# Designing a nanobody against Arabidopsis cyclin-U4-1

How can one binder cover oily side chains while also satisfying the polar groups beside them? This is the problem posed by a largely helical site on cyclin-U4-1 from Arabidopsis thaliana, where leucines and phenylalanines lie next to charged and hydrogen-bonding residues.

Target sequence: MAELENPSVMSKLIAFLSSLLERVAESNDLTRRVATQSQRVSVFHGLSRPTITIQSYLERIFKYANCSPSCFVVAYVYLDRFTHRQPSLPINSFNVHRLLITSVMVAAKFLDDLYYNNAYYAKVGGISTKEMNFLELDFLFGLGFELNVTPNTFNAYFSYLQKEMTLLQPLSLVVVPSSRSLITFNDDEASHQKQQQQQLAV

Starting nanobody: QLQLVESGGGLVQAGGSLRLSCTASGSAEFMGWFRQGPGKEREFVAVIYVGSGDLYYVDSVKGRFTISRDNAKNTLYLQMNSLKSEDTAVYYCAALARGGGSLKMYWGKGTRVTVSS

Predicted complex (target, then binder):
Amino acid sequence: MAELENPSVMSKLIAFLSSLLERVAESNDLTRRVATQSQRVSVFHGLSRPTITIQSYLERIFKYANCSPSCFVVAYVYLDRFTHRQPSLPINSFNVHRLLITSVMVAAKFLDDLYYNNAYYAKVGGISTKEMNFLELDFLFGLGFELNVTPNTFNAYFSYLQKEMTLLQPLSLVVVPSSRSLITFNDDEASHQKQQQQQLAV
Amino acid sequence: QLQLVESGGGLVQAGGSLRLSCTASGSAEFMGWFRQGPGKEREFVAVIYVGSGDLYYVDSVKGRFTISRDNAKNTLYLQMNSLKSEDTAVYYCAALARGGGSLKMYWGKGTRVTVSS
Repeated sequence: MAELENPSVMSKLIAFLSSLLERVAESNDLTRRVATQSQRVSVFHGLSRPTITIQSYLERIFKYANCSPSCFVVAYVYLDRFTHRQPSLPINSFNVHRLLITSVMVAAKFLDDLYYNNAYYAKVGGISTKEMNFLELDFLFGLGFELNVTPNTFNAYFSYLQKEMTLLQPLSLVVVPSSRSLITFNDDEASHQKQQQQQLAV
Repeated sequence: QLQLVESGGGLVQAGGSLRLSCTASGSAEFMGWFRQGPGKEREFVAVIYVGSGDLYYVDSVKGRFTISRDNAKNTLYLQMNSLKSEDTAVYYCAALARGGGSLKMYWGKGTRVTVSS
């Protein structure tokens, strides 16, 4: 938590998340073109391919969403959960921007004592308020309304992200591969009670 | 704690109509109708964002179902016309609202709609 208030840590986190999502989107773009079983089209898809890069978009969200730094780790947890629950809707270049602004907005509303209305986040995301509302609805449904992130889950994801940022290990670009090892980061029963007492704080 | 109470479900022939009602004890960011058919997961049907009044429908009900809200009675409605057998489900009123400092989804107990051929 205190580490996320270090600007250097957050800058590295934003860069890593951007790089990861670029690789995932590129891989899934190729699969979309050749697959006979089409990737499902959703409200996150259907816009033209944005000209803004994923990194520039995520940097804009970080600068203007006015949310706690923890929201970006939680947004990553939500994206991982979303892809596991929605295997027919992989992250690609047509949906990643809308998934990013939506996941950060939902994280901010869940975690922060002070958050903004959807018109504010729509402005940050460069979309209409009506569209932001629809994305929120579809994202919440896609998550099965499971918004809670235990302290153990949060720490597991953050520790993994920190490790990836320092080790520069080669990664598989198929789906979110680092998230597939969540079994090794499962909240065991001995850890669950700490989630309720600590709450994810800024 | 937000409370949601549905009514208006029942048995209807295909092509018929029903109107569902949901009375809410408080305010929400959005309110809506969700349904769960036999052996299926719960799915979104129609939502109204309370502040803006914006309406959203799943494609399969567009043109047939109309969501509306009576602010004076704090009551949400779903007018269901041209009913089809695939509309058979338990219909839940639902709301997204802050409770106890956290964003939560609140659910009614559900009202059953059966569409017979």

All structures and binding outcomes here are computed predictions, not measurements. Numbering runs sequentially along each chain and follows no antibody scheme. Mutations are always in the binder, and the residues they contact belong to the target. Each variant is made from, and compared with, the incumbent: the best design so far.

1. What follows from Y to H at position 49, L to K at 103 and M to Y at 105? Binder Y49 hydrogen-bonds to target E136 and the N133 backbone, while L103 rests against K109 and M105 against F145. Predicted affinity decreases sharply, and no reliable binding arrangement emerges. Placing a lysine beside target K109 may cause repulsion, but the three effects cannot be separated.

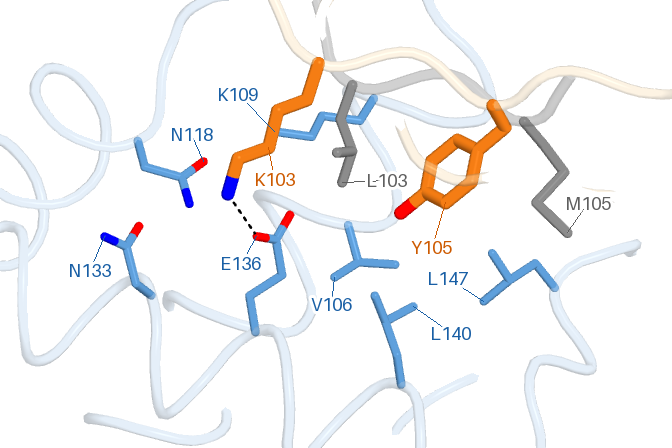
Positions 103 (L to K) and 105 (M to Y), with old side chains gray, new ones orange and target residues, including K109 and L140, blue. The close-ups each come from a single predicted structure, whose polar contacts are dashed; some don't hold up in repeat predictions, and the text doesn't count them.

2. How does the starting design respond to S to D at position 52, L to F at 96 and G to V at 99? Binder S52 grazes target N133, L96 touches L140, and G99 has no steady partner. Predicted affinity is about the same, so the incumbent stays. D52 hydrogen-bonds to N133 and F96 reaches L140, F145 and L147, but losses elsewhere, including binder R98's bond to the D112 backbone, may offset these gains.

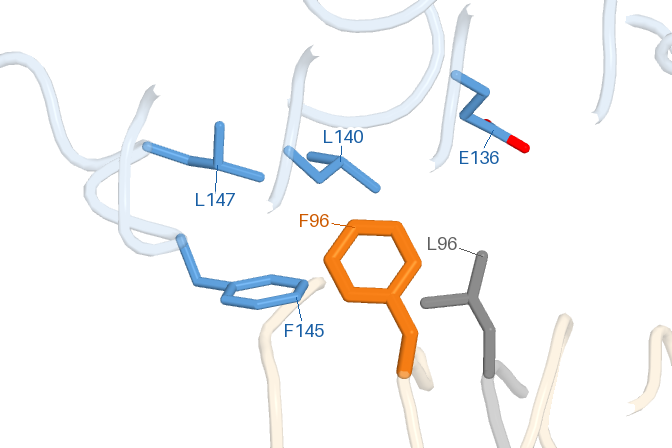
L to F at position 96, with target E136, L140, F145 and L147.

3. What if L to F at position 96 comes with R to K at 98 and K to G at 104? Binder L96 touches target L140, R98 bonds to the K109 and D112 backbones and leans on Y115, and K104 makes no lasting contact. The variant is predicted to bind far better and becomes the incumbent. F96 spans L140 and L147, K98 keeps the D112 and Y115 contacts, and G104 brushes L147. The ring plausibly buries more nonpolar surface, but it brings no net gain in variant 2, so no one mutation earns the credit.

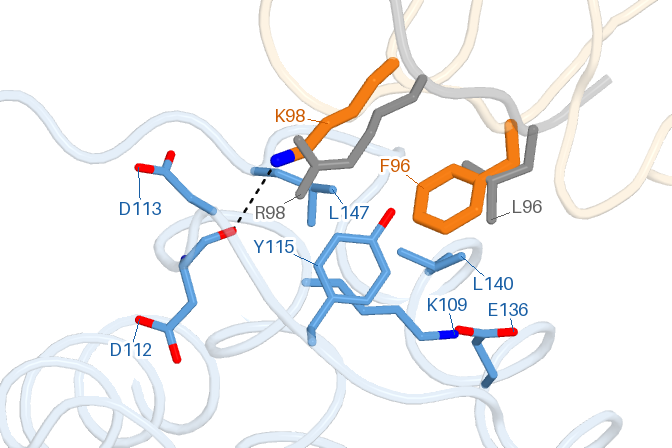
Positions 98 (R to K) and 96 (L to F), with target D112, Y115, L140 and L147.

4. What comes of E to D at position 29, Y to R at 49 and F to N at 96? Binder E29 forms a salt bridge with target K109, Y49 engages N133, E136 and L137, and F96 covers L140 and L147. This variant falls far behind in the prediction, with no dependable placement. A shorter acid and two lost rings could weaken both charge pairing and packing.

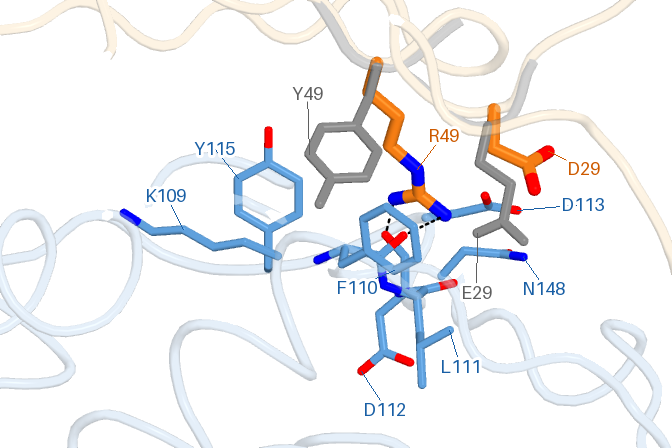
Positions 49 (Y to R) and 29 (E to D), with target K109, D112 and Y115.

5. Does G to R at position 100 matter, given that the glycine has no steady target contact? Predicted affinity hardly moves, and the mutation is dropped. R100 only skims Q198 and A201 near the target's C-terminus, probably too lightly to contribute.

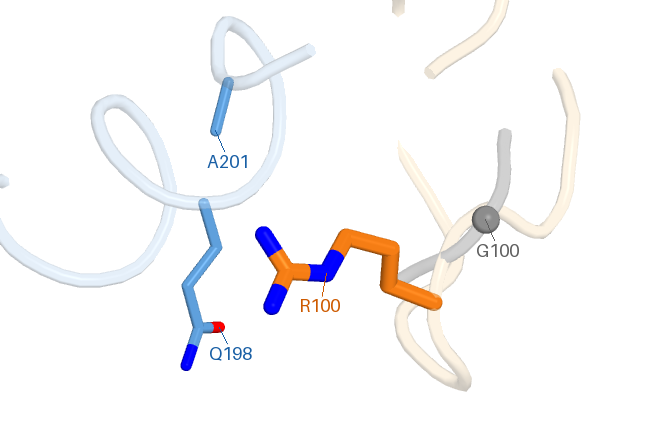
G to R at position 100, with target Q198 and A201.

6. How do F to R at position 96, K to R at 98 and L to F at 103 fare? Binder F96 covers target L140 and L147, K98 contacts D112 and Y115, and L103 lies against K109 and F110. The variant is expected to be a much weaker binder. R96 hydrogen-bonds to Y115, R98 loses the backbone bond, and F103 extends to L140 and L147. A charge in place of the ring at 96 is a plausible cost, as is the lost bond.

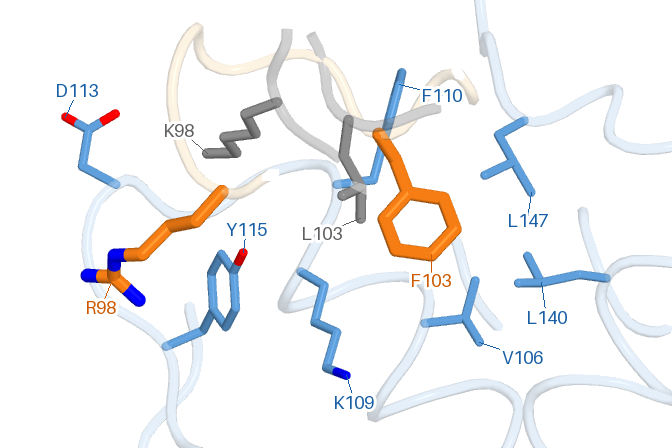
Positions 103 (L to F) and 98 (K to R), with target K109, F110, Y115 and L140.

7. What happens with Y to W at position 56, F to W at 96 and G to M at 104? Binder Y56 bonds to the target's K130 backbone and touches N133, F134 and L137; F96 covers L140 and L147, which G104 grazes. The variant underperforms badly in silico. The nanobody docks differently, with W56 now against target R85, G144 and F145, suggesting that the original arrangement cannot accommodate the combined bulk.

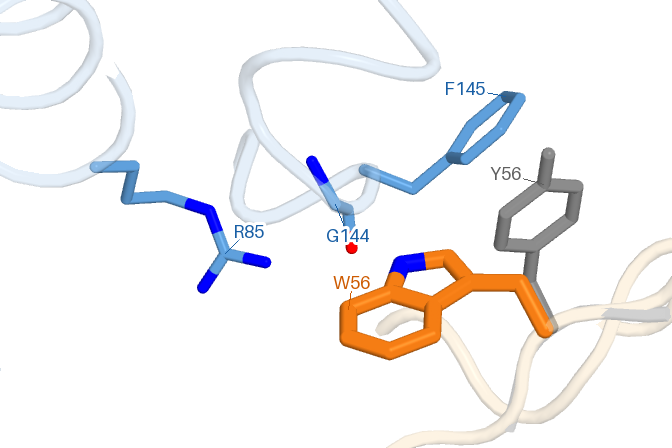
Y to W at position 56, with target R85, G144 and F145, the old binder overlaid on the new pose.

8. What is the effect of F to W at position 30, Y to Q at 49 and L to M at 103? Binder F30 sits on target L137 and L140, Y49 engages N133, E136 and L137, and L103 meets K109 and F110. Predicted affinity drops steeply, and the binding geometry becomes uncertain. Reshaping two aromatic contacts around L137 may spoil the fit.

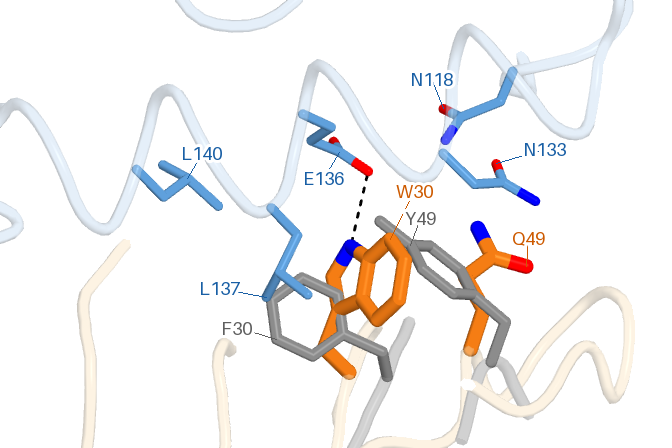
Positions 30 (F to W) and 49 (Y to Q), with target N133, E136, L137 and L140.

9. What does G to V at position 99 do alone, where glycine has no steady partner? The variant comes out level in the prediction and is not kept. V99 likewise makes no lasting contact, although binder K98 gains a hydrogen bond to the target's F110 backbone.

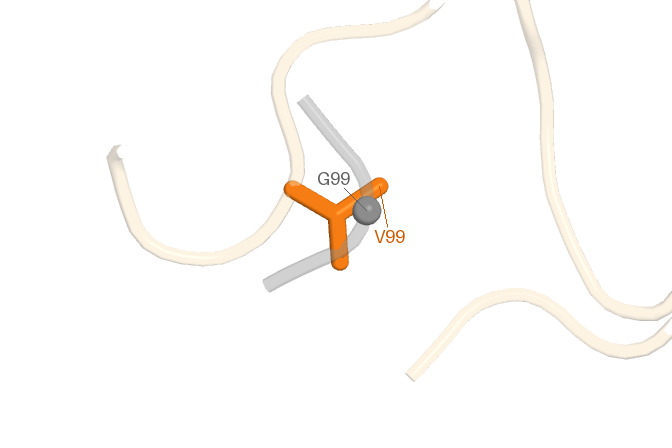
G to V at position 99, with no target residue near enough to draw.

10. What results from Y to F at position 49, G to A at 51 and S to D at 52? Binder Y49 hydrogen-bonds to target E136 and the N133 backbone, G51 has no steady partner, and S52 grazes N133. Predicted affinity increases, and all three mutations enter the incumbent. F49 still rests on N133 without the hydrogen bonds, D52 bonds to N133, and A51 makes no lasting contact. The tyrosine hydroxyl thus seems dispensable here, though the source of the gain is not isolated.

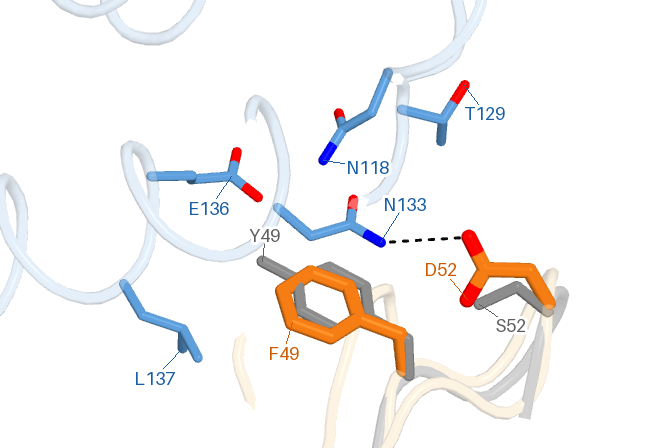
Positions 49 (Y to F) and 52 (S to D), with target N133, E136 and L137.

11. Where do F to W at position 30, Y to F at 56 and F to S at 96 lead? Binder F30 and F96 together cover target L137, L140 and L147, while Y56 bonds to the K130 backbone. The variant is predicted to bind far worse and cannot be placed reliably. Serine offers little nonpolar surface and F56 lacks a hydroxyl; either, or the bulkier W30, could be responsible.

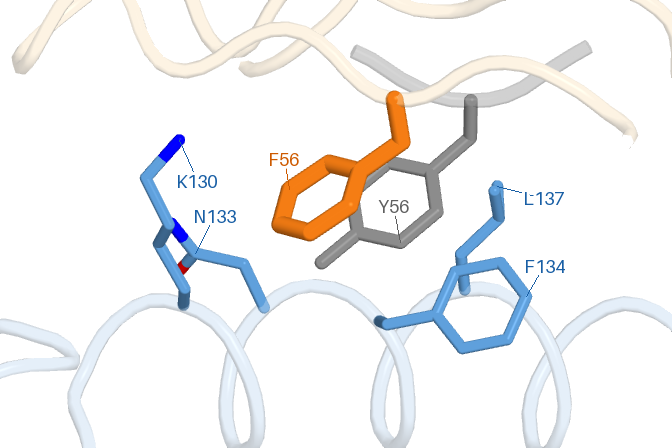
Y to F at position 56, with target K130, N133, F134 and L137.

12. How about E to D at position 29, F to R at 49 and K to R at 98? Binder E29 pairs with target K109, F49 rests on N133, and K98 bonds to the K109 and D112 backbones. A much weaker binder is expected, with no trustworthy docking. Arginine at 49 is the most drastic chemical change, but it accompanies D29 both here and in variant 4, so neither can be singled out.

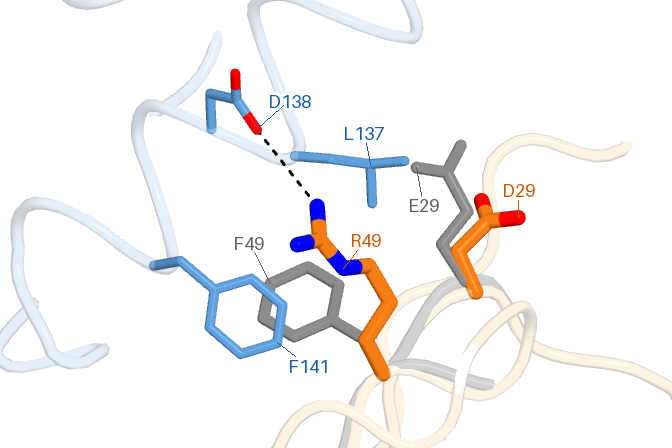
Positions 49 (F to R) and 29 (E to D), with target L137, D138 and F141.

13. What do F to L at position 30, F to T at 49 and G to W at 104 bring? Binder F30 touches target L137 and L140, F49 touches N133, and G104 now lacks a steady partner. The variant trails far behind in silico, its position unresolved. Smaller side chains may leave gaps, while tryptophan may constrain the binder's loop.

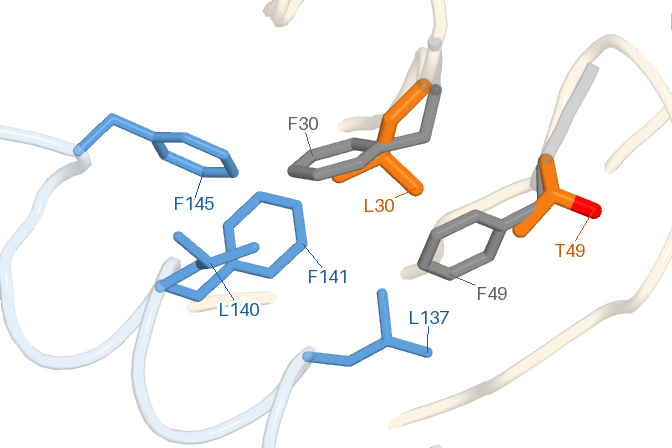
Positions 30 (F to L) and 49 (F to T), with target L137, L140, F141 and F145.

14. What changes with F to N at position 49, Y to R at 56 and K to Q at 98? Binder F49 and Y56 both touch target N133, Y56 also covers F134 and L137, and K98 bonds to the target backbone. Predicted affinity decreases greatly, and no convincing complex forms. Losing two rings probably costs packing, and neutral glutamine may hold backbone oxygens less well.

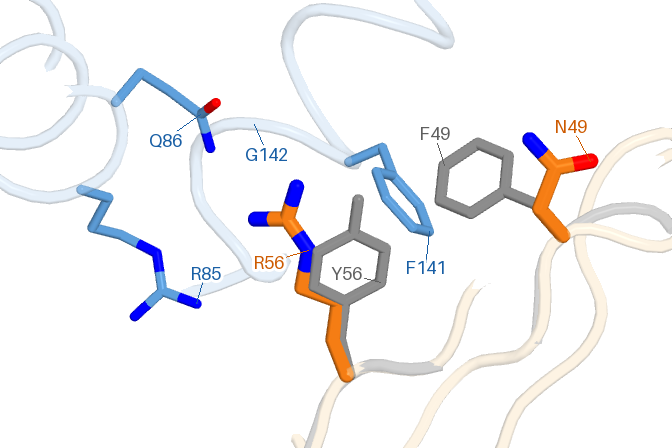
Positions 56 (Y to R) and 49 (F to N), with target R85, Q86 and F141.

15. How does a variant with D to V at position 52, D to N at 54 and F to V at 96 compare? Both aspartates hydrogen-bond to target N133, and F96 spans L140 and L147. It is predicted to bind much worse, with no settled orientation. The mutations may disturb the polar and nonpolar anchors at once.

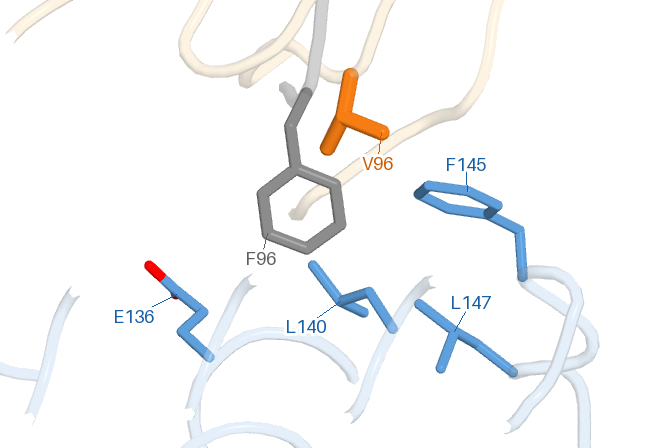
F to V at position 96, with target E136, L140, F145 and L147.

16. What does G to V at position 99 do in the present incumbent, where glycine still has no steady partner? The variant comes out ahead in the prediction and becomes the incumbent. V99 makes no lasting target contact, and binder K98 gains a bond to the F110 backbone. That bond also appears in variant 9 without benefit, so the contacts do not explain the difference.

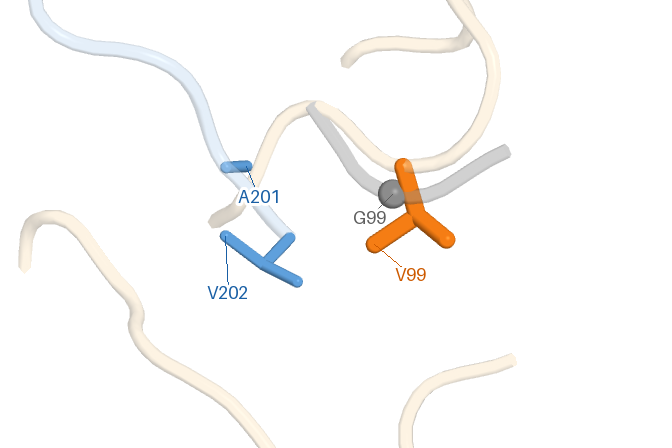
G to V at position 99, with target A201 and V202.

The best design overall is variant 16, which is expected to be a far stronger binder than the start and has a confidently modelled interface. It carries F96, K98 and G104 from variant 3, F49, A51 and D52 from variant 10, and V99.

Final sequence: QLQLVESGGGLVQAGGSLRLSCTASGSAEFMGWFRQGPGKEREFVAVIFVADGDLYYVDSVKGRFTISRDNAKNTLYLQMNSLKSEDTAVYYCAAFAKVGGSLGMYWGKGTRVTVSS

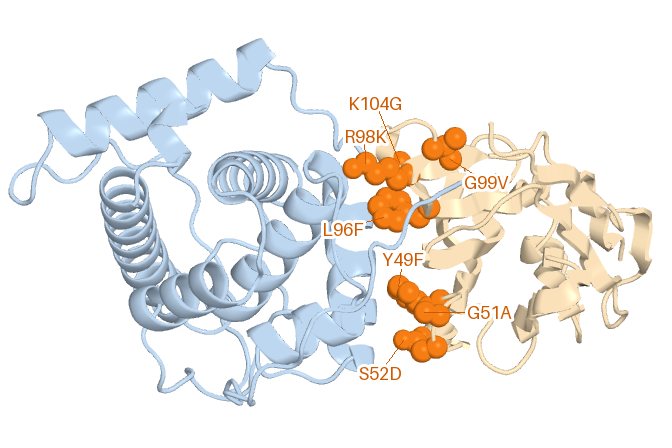
The final complex, with the target pale blue, the binder pale orange and side chains that differ from the start as orange spheres.

The predictions favor a binder that covers the target's nonpolar patch with rings: F30 on L137 and L140, F96 on L140 and L147, and Y56 on F134 and L137. Binder F34, F44, V47, L103 and M105 extend that cover. Around the patch, they favor an acid at 29 for target K109, lysine at 98 for the backbone of K109, F110 and D112, and a ring at 49 with aspartates at 52 and 54 around N133. Valine at 99 helps in only one of the backgrounds tried.

The predictions disfavor variants that replace F or Y at 49 with a more polar side chain, put a small, polar, charged or oversized residue at 96, shorten E29, or exchange F30 or Y56. Each of these warnings comes from mutations made together, so it applies most securely to the combinations tried.